# Shaping a nanobody against a Cytophaga four helix bundle protein

The target, a four helix bundle protein from Cytophaga: MTYELLSNRTFELSNRIMDLYGVLLKNNEMELSARLLKYGLSIRKHAETAWASTTHMDFTEAISTASEMSVQTRYWLKLIQMKHPLSTECDTCVELLNNVINMLNYIISHNEQYHFQLQYQSN

The starting nanobody binder, numbered sequentially along its chain: DVQLVESGGGLVHPGGSLRLSCAASGRTYSINAMGWFRQAPGKDREFVAAINLVEGKTYYADSVQGRFTISRDNDKNSVYLQMNSLKPEDTAVYYCAASREFDVSIGASSYDYWGRGTQVTVSS

Predicted structure:
């Protein structure tokens, strides 16, 4: 599983996003929590789509979409961080998300290696 | 922060085998490469093997190429070093190391976290 780490990291990120979502609801942050959930949980969805891809085109599109959702999630986390600067749940999400963004960028930069692994393993 | 715990060291005869394990705990989402270094008495710490955790690409020192195999289990936040055809020259304390960088380095200064080490002794 050449994408096992991405799956593990996006799973952890999704769990921490759910934790933050719960805290935001308790603080009556209905709009911020809804936006966070929408974009935050989409990262793993598209990462899982990439993991299941059998073509270079589908893999590249899924990774690019996961990256776009990651950037959107960072925007909303920054707004949450500004309004709730002492939130450790938000800080944890930011740390995990930055690692996921860096990993997605690394994968995009080395896409030929992952692409060849998928094609050759299918033999 | 991140803690690394090695296990699997011991005494073995030349030609024997050992399997080292290194388990990471704490904020493991910050590490992206892991490796093994060793230090024999009176010598500098030297690179043995490393693995990129994202793609699983492996790197070996010339002295262990073909005899040692590094592998990972990302679900357990662990890496392993299978050491075959052991020689007296392999006698050392083996240290697990982890890096926040994705690219593997043979330089010890590139690794952010270190274990306490496990002794491997190869003797008749």
């Amino acid at each position: 599983m050449t994408y096992e780490l991405l799956s593990n990291r996006t799973f952890e990120l999704s769990n921490r996003i759910m934790d933050l979502y719960g805290v935001l609801l308790k603080n009556n942050e209905m709009e911020l929590s809804a936006r966070l959930l929408k974009y935050g949980l989409s990262i793993r969805k598209h990462a899982e789509t990439a993991w299941a891809s059998t073509t270079h085109m589908d893999f590249t599109e899924a990774i690019s979409t996961a990256s776009e959702m990651s950037v959107q999630t960072r925007y909303w986390l920054k707004l949450i961080q500004m309004k709730h600067p002492l939130s450790t749940e938000c800080d944890t999400c930011v740390e995990l998300l930055n690692n996921v963004i860096n990993m997605l960028n690394y994968i995009i930069s080395h896409n030929e290696q992952y692409h060849f692994q998928l094609q050759y393993q299918s033999n | 922060d991140v803690q690394l715990v090695e296990s699997g060291g011991g005494l073995v005869h030349p030609g024997g085998s050992l399997r080292l394990s290194c388990a990471a705990s704490g904020r493991t989402y910050s590490i992206n490469a892991m490796g093994w270094f060793r230090q024999a008495p009176g010598k500098d710490r030297e690179f043995v093997a490393a693995i990129n955790l994202v793609e699983g690409k492996t790197y070996y020192a010339d002295s262990v190429q073909g005899r040692f195999t590094i592998s990972r289990d990302n679900d357990k936040n662990s890496v392993y070093l299978q050491m075959n055809s052991l020689k007296p020259e392999d006698t050392a304390v083996y240290y697990c190391a982890a890096s926040r960088e994705f690219d593997v380095s043979i330089g010890a200064s590139s690794y952010d976290y270190w274990g306490r080490g496990t002794q491997v002794t190869v003797s008749s």

All structures and effects on binding described here were predicted computationally, not measured.

## CDR2 and CDR3 around target Met103

The first mutant changed binder valine 54 to leucine and phenylalanine 102 to tryptophan. It was computed to be favorable, and both mutations were carried forward. In CDR2, Leu54 kept valine's contacts with target Leu5, Met103, Tyr106 and Ile107 and also reached Tyr114. In CDR3, Trp102 still lay against target Met103 and Tyr106, adding contact with Leu5 and a hydrogen bond to Asn102. The larger side chains probably filled this hydrophobic patch more fully, though their contributions could not be separated.

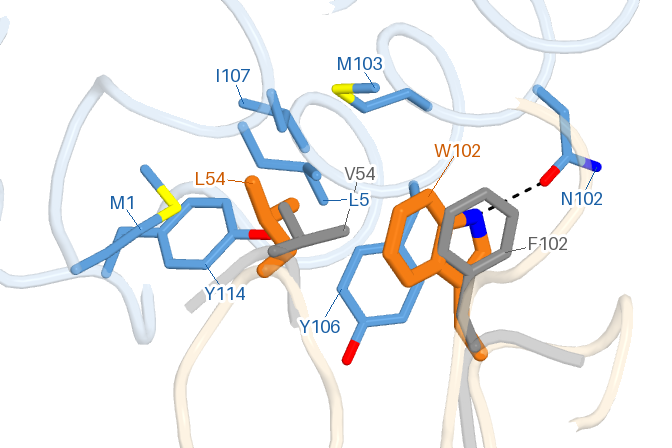
Valine 54 to leucine and phenylalanine 102 to tryptophan, with old side chains gray, new ones orange, and target residues including Leu5, Met103 and Tyr106 blue. In every panel, a dashed line is a polar contact in that particular model; the discussion ignores those that don't recur across predictions.

## CDR1 and CDR2 across the target helices

Changing arginine 27 to asparagine and tyrosine 29 to glutamate, both in CDR1, was predicted to be severely damaging, and the pair was dropped. No reliable binding arrangement emerged. Binder Arg27 had formed a salt bridge with target Glu95, while Tyr29 had hydrogen-bonded to that glutamate and rested on target Leu96. Losing these side chains while bringing a negative charge near Glu95 may explain the result.

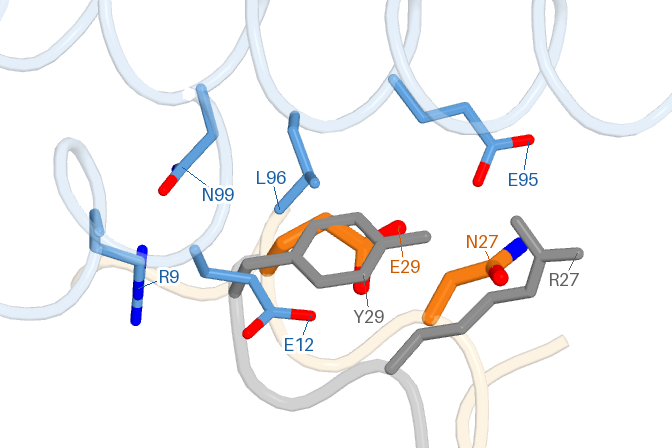
Arginine 27 to asparagine and tyrosine 29 to glutamate, with target Arg9, Glu95 and Leu96.

Next came binder asparagine 32 to valine and leucine 54 to phenylalanine, which were computed to be strongly unfavorable and were not kept. Asn32 had hydrogen-bonded to target Arg9, whereas the nonpolar valine leaned on target Asn99. Phe54 touched target Thr2 in place of Tyr114. The nanobody shifted, its Arg100 replacing Arg27 as the salt-bridge partner of target Glu95, and its Asn52 losing a hydrogen bond to target Tyr106. Either the missing amide or the bulkier ring could have caused the movement.

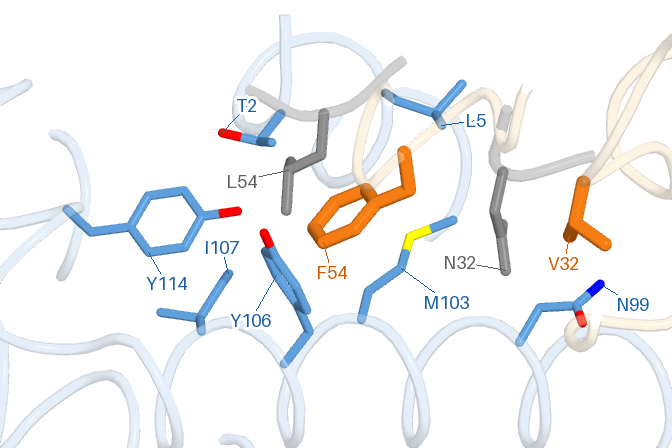
Asparagine 32 to valine and leucine 54 to phenylalanine, with target Leu5, Asn99 and Tyr106.

A mutant combining binder arginine 27 to tyrosine, glutamate 55 to phenylalanine and isoleucine 106 to arginine was predicted to be advantageous and became the best design so far. Tyr27 traded the salt bridge for packing against target Glu95 and Leu96 and a hydrogen bond to Asn99. Nearby, binder Tyr29 switched its hydrogen bond from target Glu95 to Glu12.

Phe55 gave up glutamate's hydrogen bond to target Tyr106 but nestled among Tyr106, His110 and Tyr114, with a backbone hydrogen bond to target Gln117. A ring plausibly suited these aromatic neighbors better than a carboxylate. Binder Arg106, in CDR3, made no lasting contact with the target.

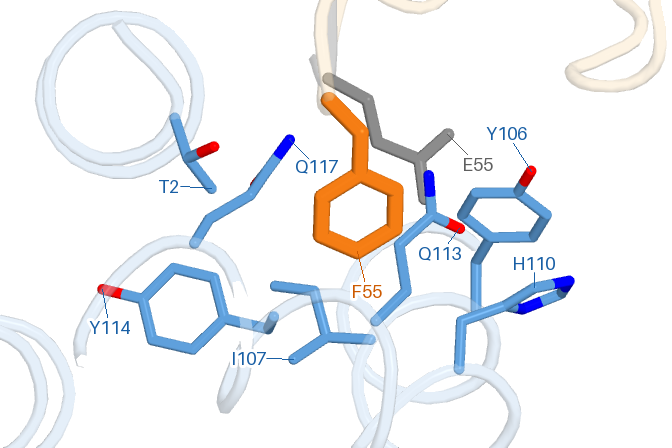
Glutamate 55 to phenylalanine, with target Tyr106, His110, Tyr114 and Gln117.

## The surfaces around target Tyr106 and Glu95

Mutating binder phenylalanine 55 to isoleucine and tryptophan 102 to phenylalanine was computed to be highly unfavorable, so the best design so far stood. Ile55 touched target Tyr114 and Phe116 but no longer Tyr106 or His110. Phe102 lost contact with target Leu5 and, lacking tryptophan's ring NH, made no hydrogen bond to Asn102. Hydrophobic character alone seemed insufficient for this pair of positions.

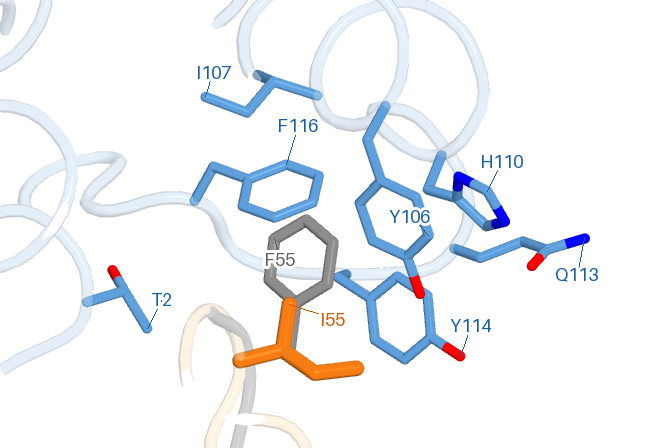
Phenylalanine 55 to isoleucine, with target Tyr106, His110, Tyr114 and Phe116.

Binder tyrosine 27 to arginine, paired with phenylalanine 55 to glycine, was predicted to be very damaging and was discarded. Arg27 recovered its salt bridge with target Glu95, but binder Tyr29 lost its hold on target Glu12. Gly55, having no side chain, only grazed target Thr2 and Tyr114, presumably leaving the aromatic patch uncovered.

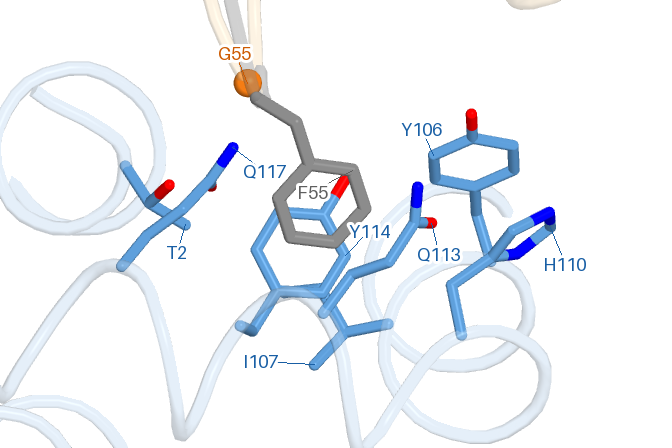
Phenylalanine 55 to glycine, with target Thr2, Tyr106, His110 and Tyr114.

Another mutant returned binder tyrosine 27 to arginine and tryptophan 102 to phenylalanine. This was computed to be unfavorable and was not adopted. The salt bridge to target Glu95 again replaced the tyrosine's contacts, and Phe102 held target Met103 and Tyr106 without engaging Leu5 or Asn102. Each reversion had fared worse when paired with a mutation at binder position 55, suggesting that the ring there was especially valuable.

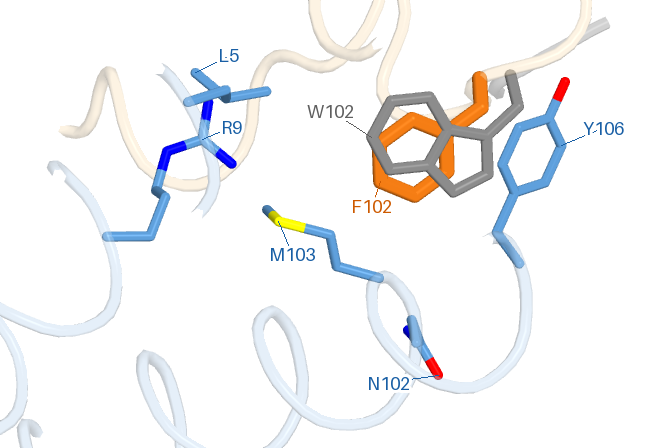
Tryptophan 102 to phenylalanine, with target Leu5, Asn102, Met103 and Tyr106.

Together, binder threonine 28 to isoleucine, serine 30 to isoleucine and phenylalanine 55 to serine were predicted to be severely damaging, and none was retained. Position 28 still only brushed target Arg9, while Ile30 settled on target Glu95. Ser55 kept only target Tyr106 from the ring's former partners. The nanobody moved, and its Tyr27 lost target Glu95 and Asn99, so disruption in both loops may have contributed.

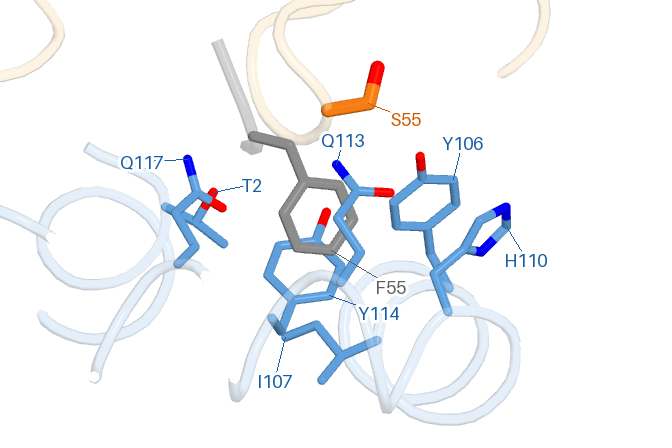
Phenylalanine 55 to serine, with target Tyr106, His110 and Tyr114.

## CDR2 beside target Leu5

The mutant with binder tyrosine 27 to arginine and leucine 53 to lysine was computed to be strongly unfavorable and was set aside. It could not be placed on the target with confidence. Arg27 had allowed a defined complex before, which cast suspicion on Lys53. Although Leu53 had only skimmed target Leu5, a charge might sit poorly beside that hydrophobic residue.

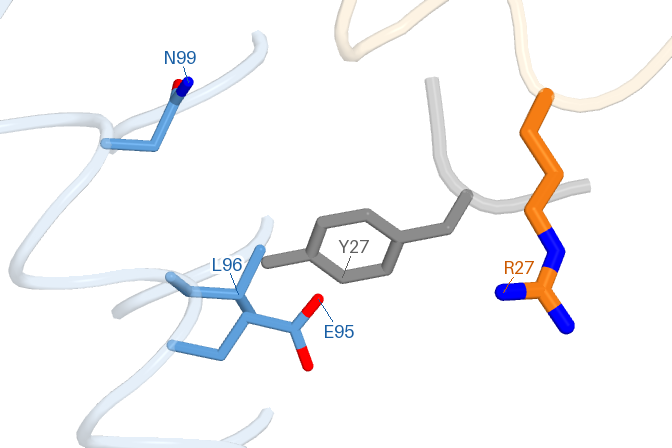
Tyrosine 27 to arginine, with target Glu95, Leu96 and Asn99.

Changing binder tyrosine 29 to valine, asparagine 52 to tyrosine and leucine 53 to phenylalanine was predicted to be highly damaging, leaving the best design so far unchanged. With no dependable complex, only the old contacts offered clues. Valine was probably too short to span target Arg9, Glu12 and Leu96 as Tyr29 had. The new rings may also have crowded CDR2, where Asn52 had hydrogen-bonded to target Tyr106.

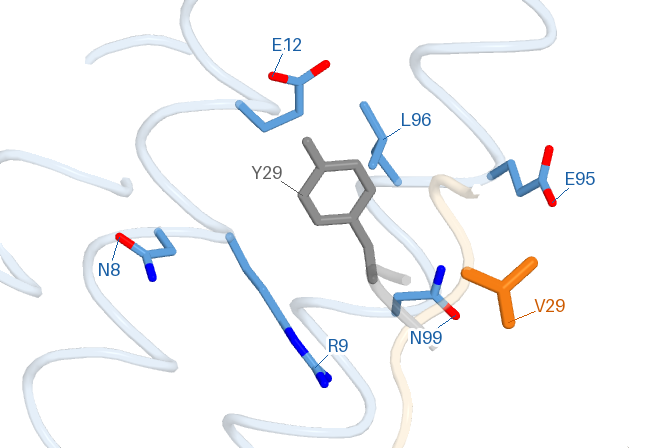
Tyrosine 29 to valine, overlaid on the earlier design's pose, with target Arg9, Glu12 and Leu96.

Leucine 54 to arginine in CDR2, with aspartate 103 to glutamate in CDR3, was computed to be very unfavorable and went no further. Its position on the target was uncertain. Binder Asp103 had made only glancing contact with target Tyr106, whereas Leu54 had sat among target Leu5, Met103, Tyr106 and Ile107. The cost of burying arginine's charge there seemed the likelier explanation.

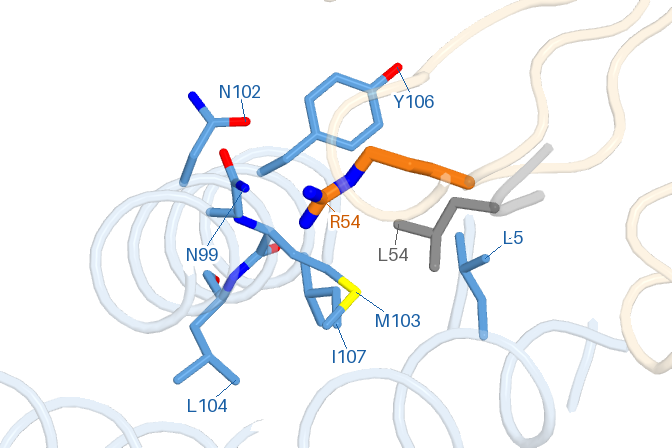
Leucine 54 to arginine, overlaid on the earlier design's pose, with target Leu5, Met103, Tyr106 and Ile107.

Binder isoleucine 31 to leucine, leucine 53 to glycine and lysine 57 to serine followed. The combination was predicted to be severely damaging and was rejected, with no trustworthy complex to inspect. Ile31 had formed a backbone hydrogen bond with target Arg9, while Leu53 and Lys57 had scarcely reached target Leu5 and Gln113, respectively. These contacts did not explain so large a loss, although glycine might have loosened CDR2.

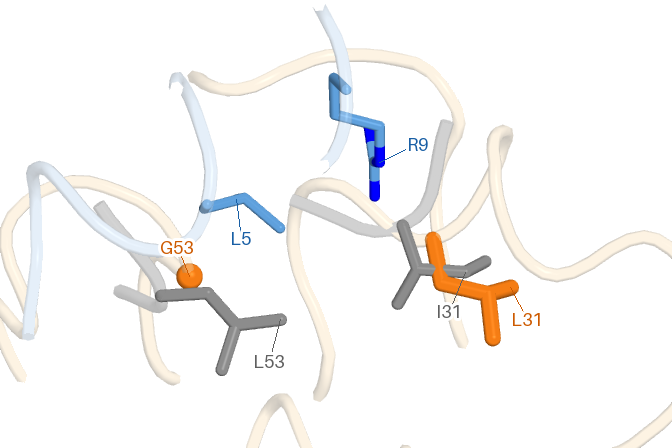
Isoleucine 31 to leucine and leucine 53 to glycine, with target Leu5 and Arg9.

## The loops facing the target's N-terminal region and aromatic patch

Mutating binder phenylalanine 55 to tyrosine and glutamate 101 to arginine was computed to be favorable, and both entered the best design so far. Tyr55 preserved the packing against target Tyr106, His110 and Tyr114 and added Met1, though the backbone hydrogen bond to Gln117 disappeared. Position 101, in CDR3, had no persistent target contact before or after. The gain could have come from the extended packing, an indirect effect of the charge reversal, or both.

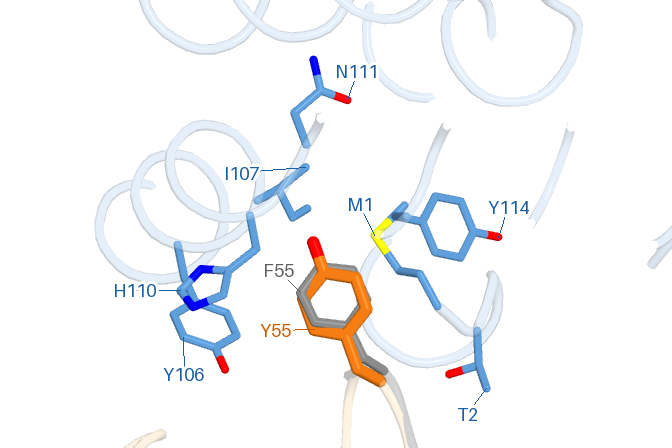
Phenylalanine 55 to tyrosine, with target Met1, Tyr106, His110 and Tyr114.

A mutant carrying binder serine 30 to aspartate and asparagine 52 to glutamine was predicted to be strongly damaging and was not kept. Asp30, like serine, hardly met target Arg9 and Asn99. Gln52, a methylene longer than asparagine, lost the hydrogen bond to target Tyr106, suggesting that this bond needed a precise reach. Elsewhere, binder Tyr27 lost target Glu95 and Asn99, and Trp102 packed against target Asn102 instead of Leu5.

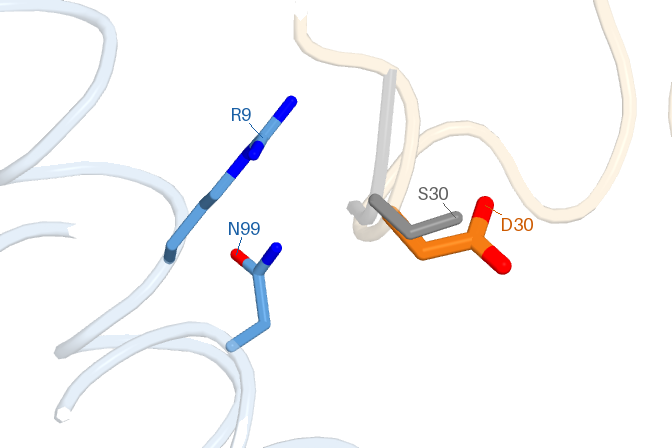
Serine 30 to aspartate, with target Arg9 and Asn99.

Reverting binder tyrosine 55 to glutamate and tryptophan 102 to phenylalanine was computed to be highly unfavorable, so Tyr55 and Trp102 stayed. Glu55 regained its hydrogen bond to target Tyr106 but let go of His110 and Tyr114, and Phe102 again lacked the contacts with target Leu5 and Asn102. The restored bond apparently could not make up for these losses.

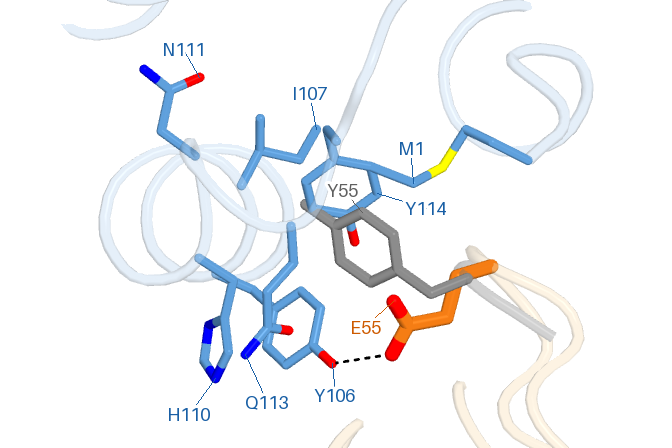
Tyrosine 55 to glutamate, with target Met1, Tyr106, His110 and Tyr114.

Binder serine 30 to leucine and leucine 54 to isoleucine were together predicted to be very damaging and were dropped. No convincing bound structure was found. Leu54 had fitted against target Met1, Leu5, Tyr106 and Ile107, its backbone hydrogen-bonded to that of target Thr2. Isoleucine branches closer to the backbone and may have spoiled that fit, or Leu30 may have been too bulky beside target Arg9 and Asn99.

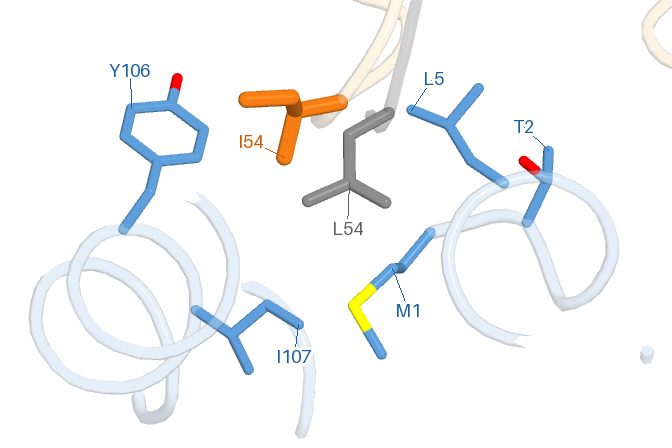
Leucine 54 to isoleucine, overlaid on the earlier design's pose, with target Thr2, Leu5, Tyr106 and Ile107.

In CDR1, tyrosine 29 to phenylalanine with asparagine 32 to phenylalanine was computed to be strongly unfavorable, and neither was carried forward. The binding geometry was left unresolved. Tyr29 had packed against target Arg9, Glu12 and Leu96 and made a backbone hydrogen bond to Arg9, all of which phenylalanine could in principle preserve. The more probable culprit was Phe32, a large ring replacing an amide that had hydrogen-bonded to target Arg9.

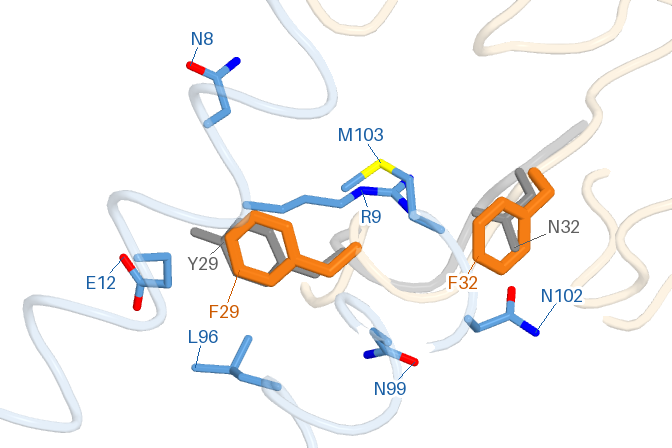
Tyrosine 29 to phenylalanine and asparagine 32 to phenylalanine, overlaid on the earlier design's pose, with target Arg9, Glu12, Leu96 and Asn99.

## The interface as a whole

The best design overall was: DVQLVESGGGLVHPGGSLRLSCAASGYTYSINAMGWFRQAPGKDREFVAAINLLYGKTYYADSVQGRFTISRDNDKNSVYLQMNSLKPEDTAVYYCAASRRWDVSRGASSYDYWGRGTQVTVSS

It differed from the starting nanobody by Tyr27, Leu54, Tyr55, Arg101, Trp102 and Arg106. Its binding was computed to be far more favorable, with a confidently predicted interface.

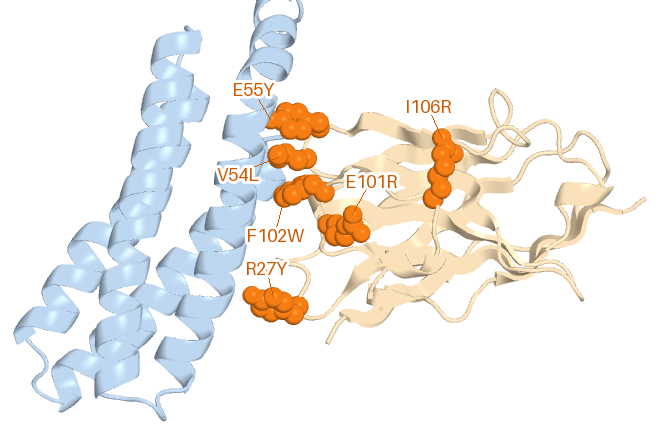
The whole final complex, with the target pale blue, the binder pale orange and side chains that differ from the start as orange spheres.

The predictions favored broad coverage of the target's hydrophobic and aromatic surface. That meant leucine at binder position 54 against target Leu5 and Ile107, tyrosine or phenylalanine at 55 among target Tyr106, His110 and Tyr114, and tryptophan at 102 to cover target Leu5 and Met103 while hydrogen-bonding to Asn102. In CDR1, they favored tyrosines at 27 and 29 around target Leu96. Compact polar contacts completed the interface, with binder Asn52 bonded to target Tyr106, and binder Asn32 joining backbone hydrogen bonds at positions 29 and 31 to hold target Arg9. Binder Arg101 and Arg106 had no clear role of their own.

The predictions disfavored mutants that removed the ring at binder position 55, put a charged or differently shaped residue at 54, replaced Asn32, Asn52 or Tyr29, or altered the lightly contacting Ser30 and Leu53. Because every mutant carried several mutations, these preferences remain inferences, best supported at positions 55 and 102, where different combinations pointed the same way.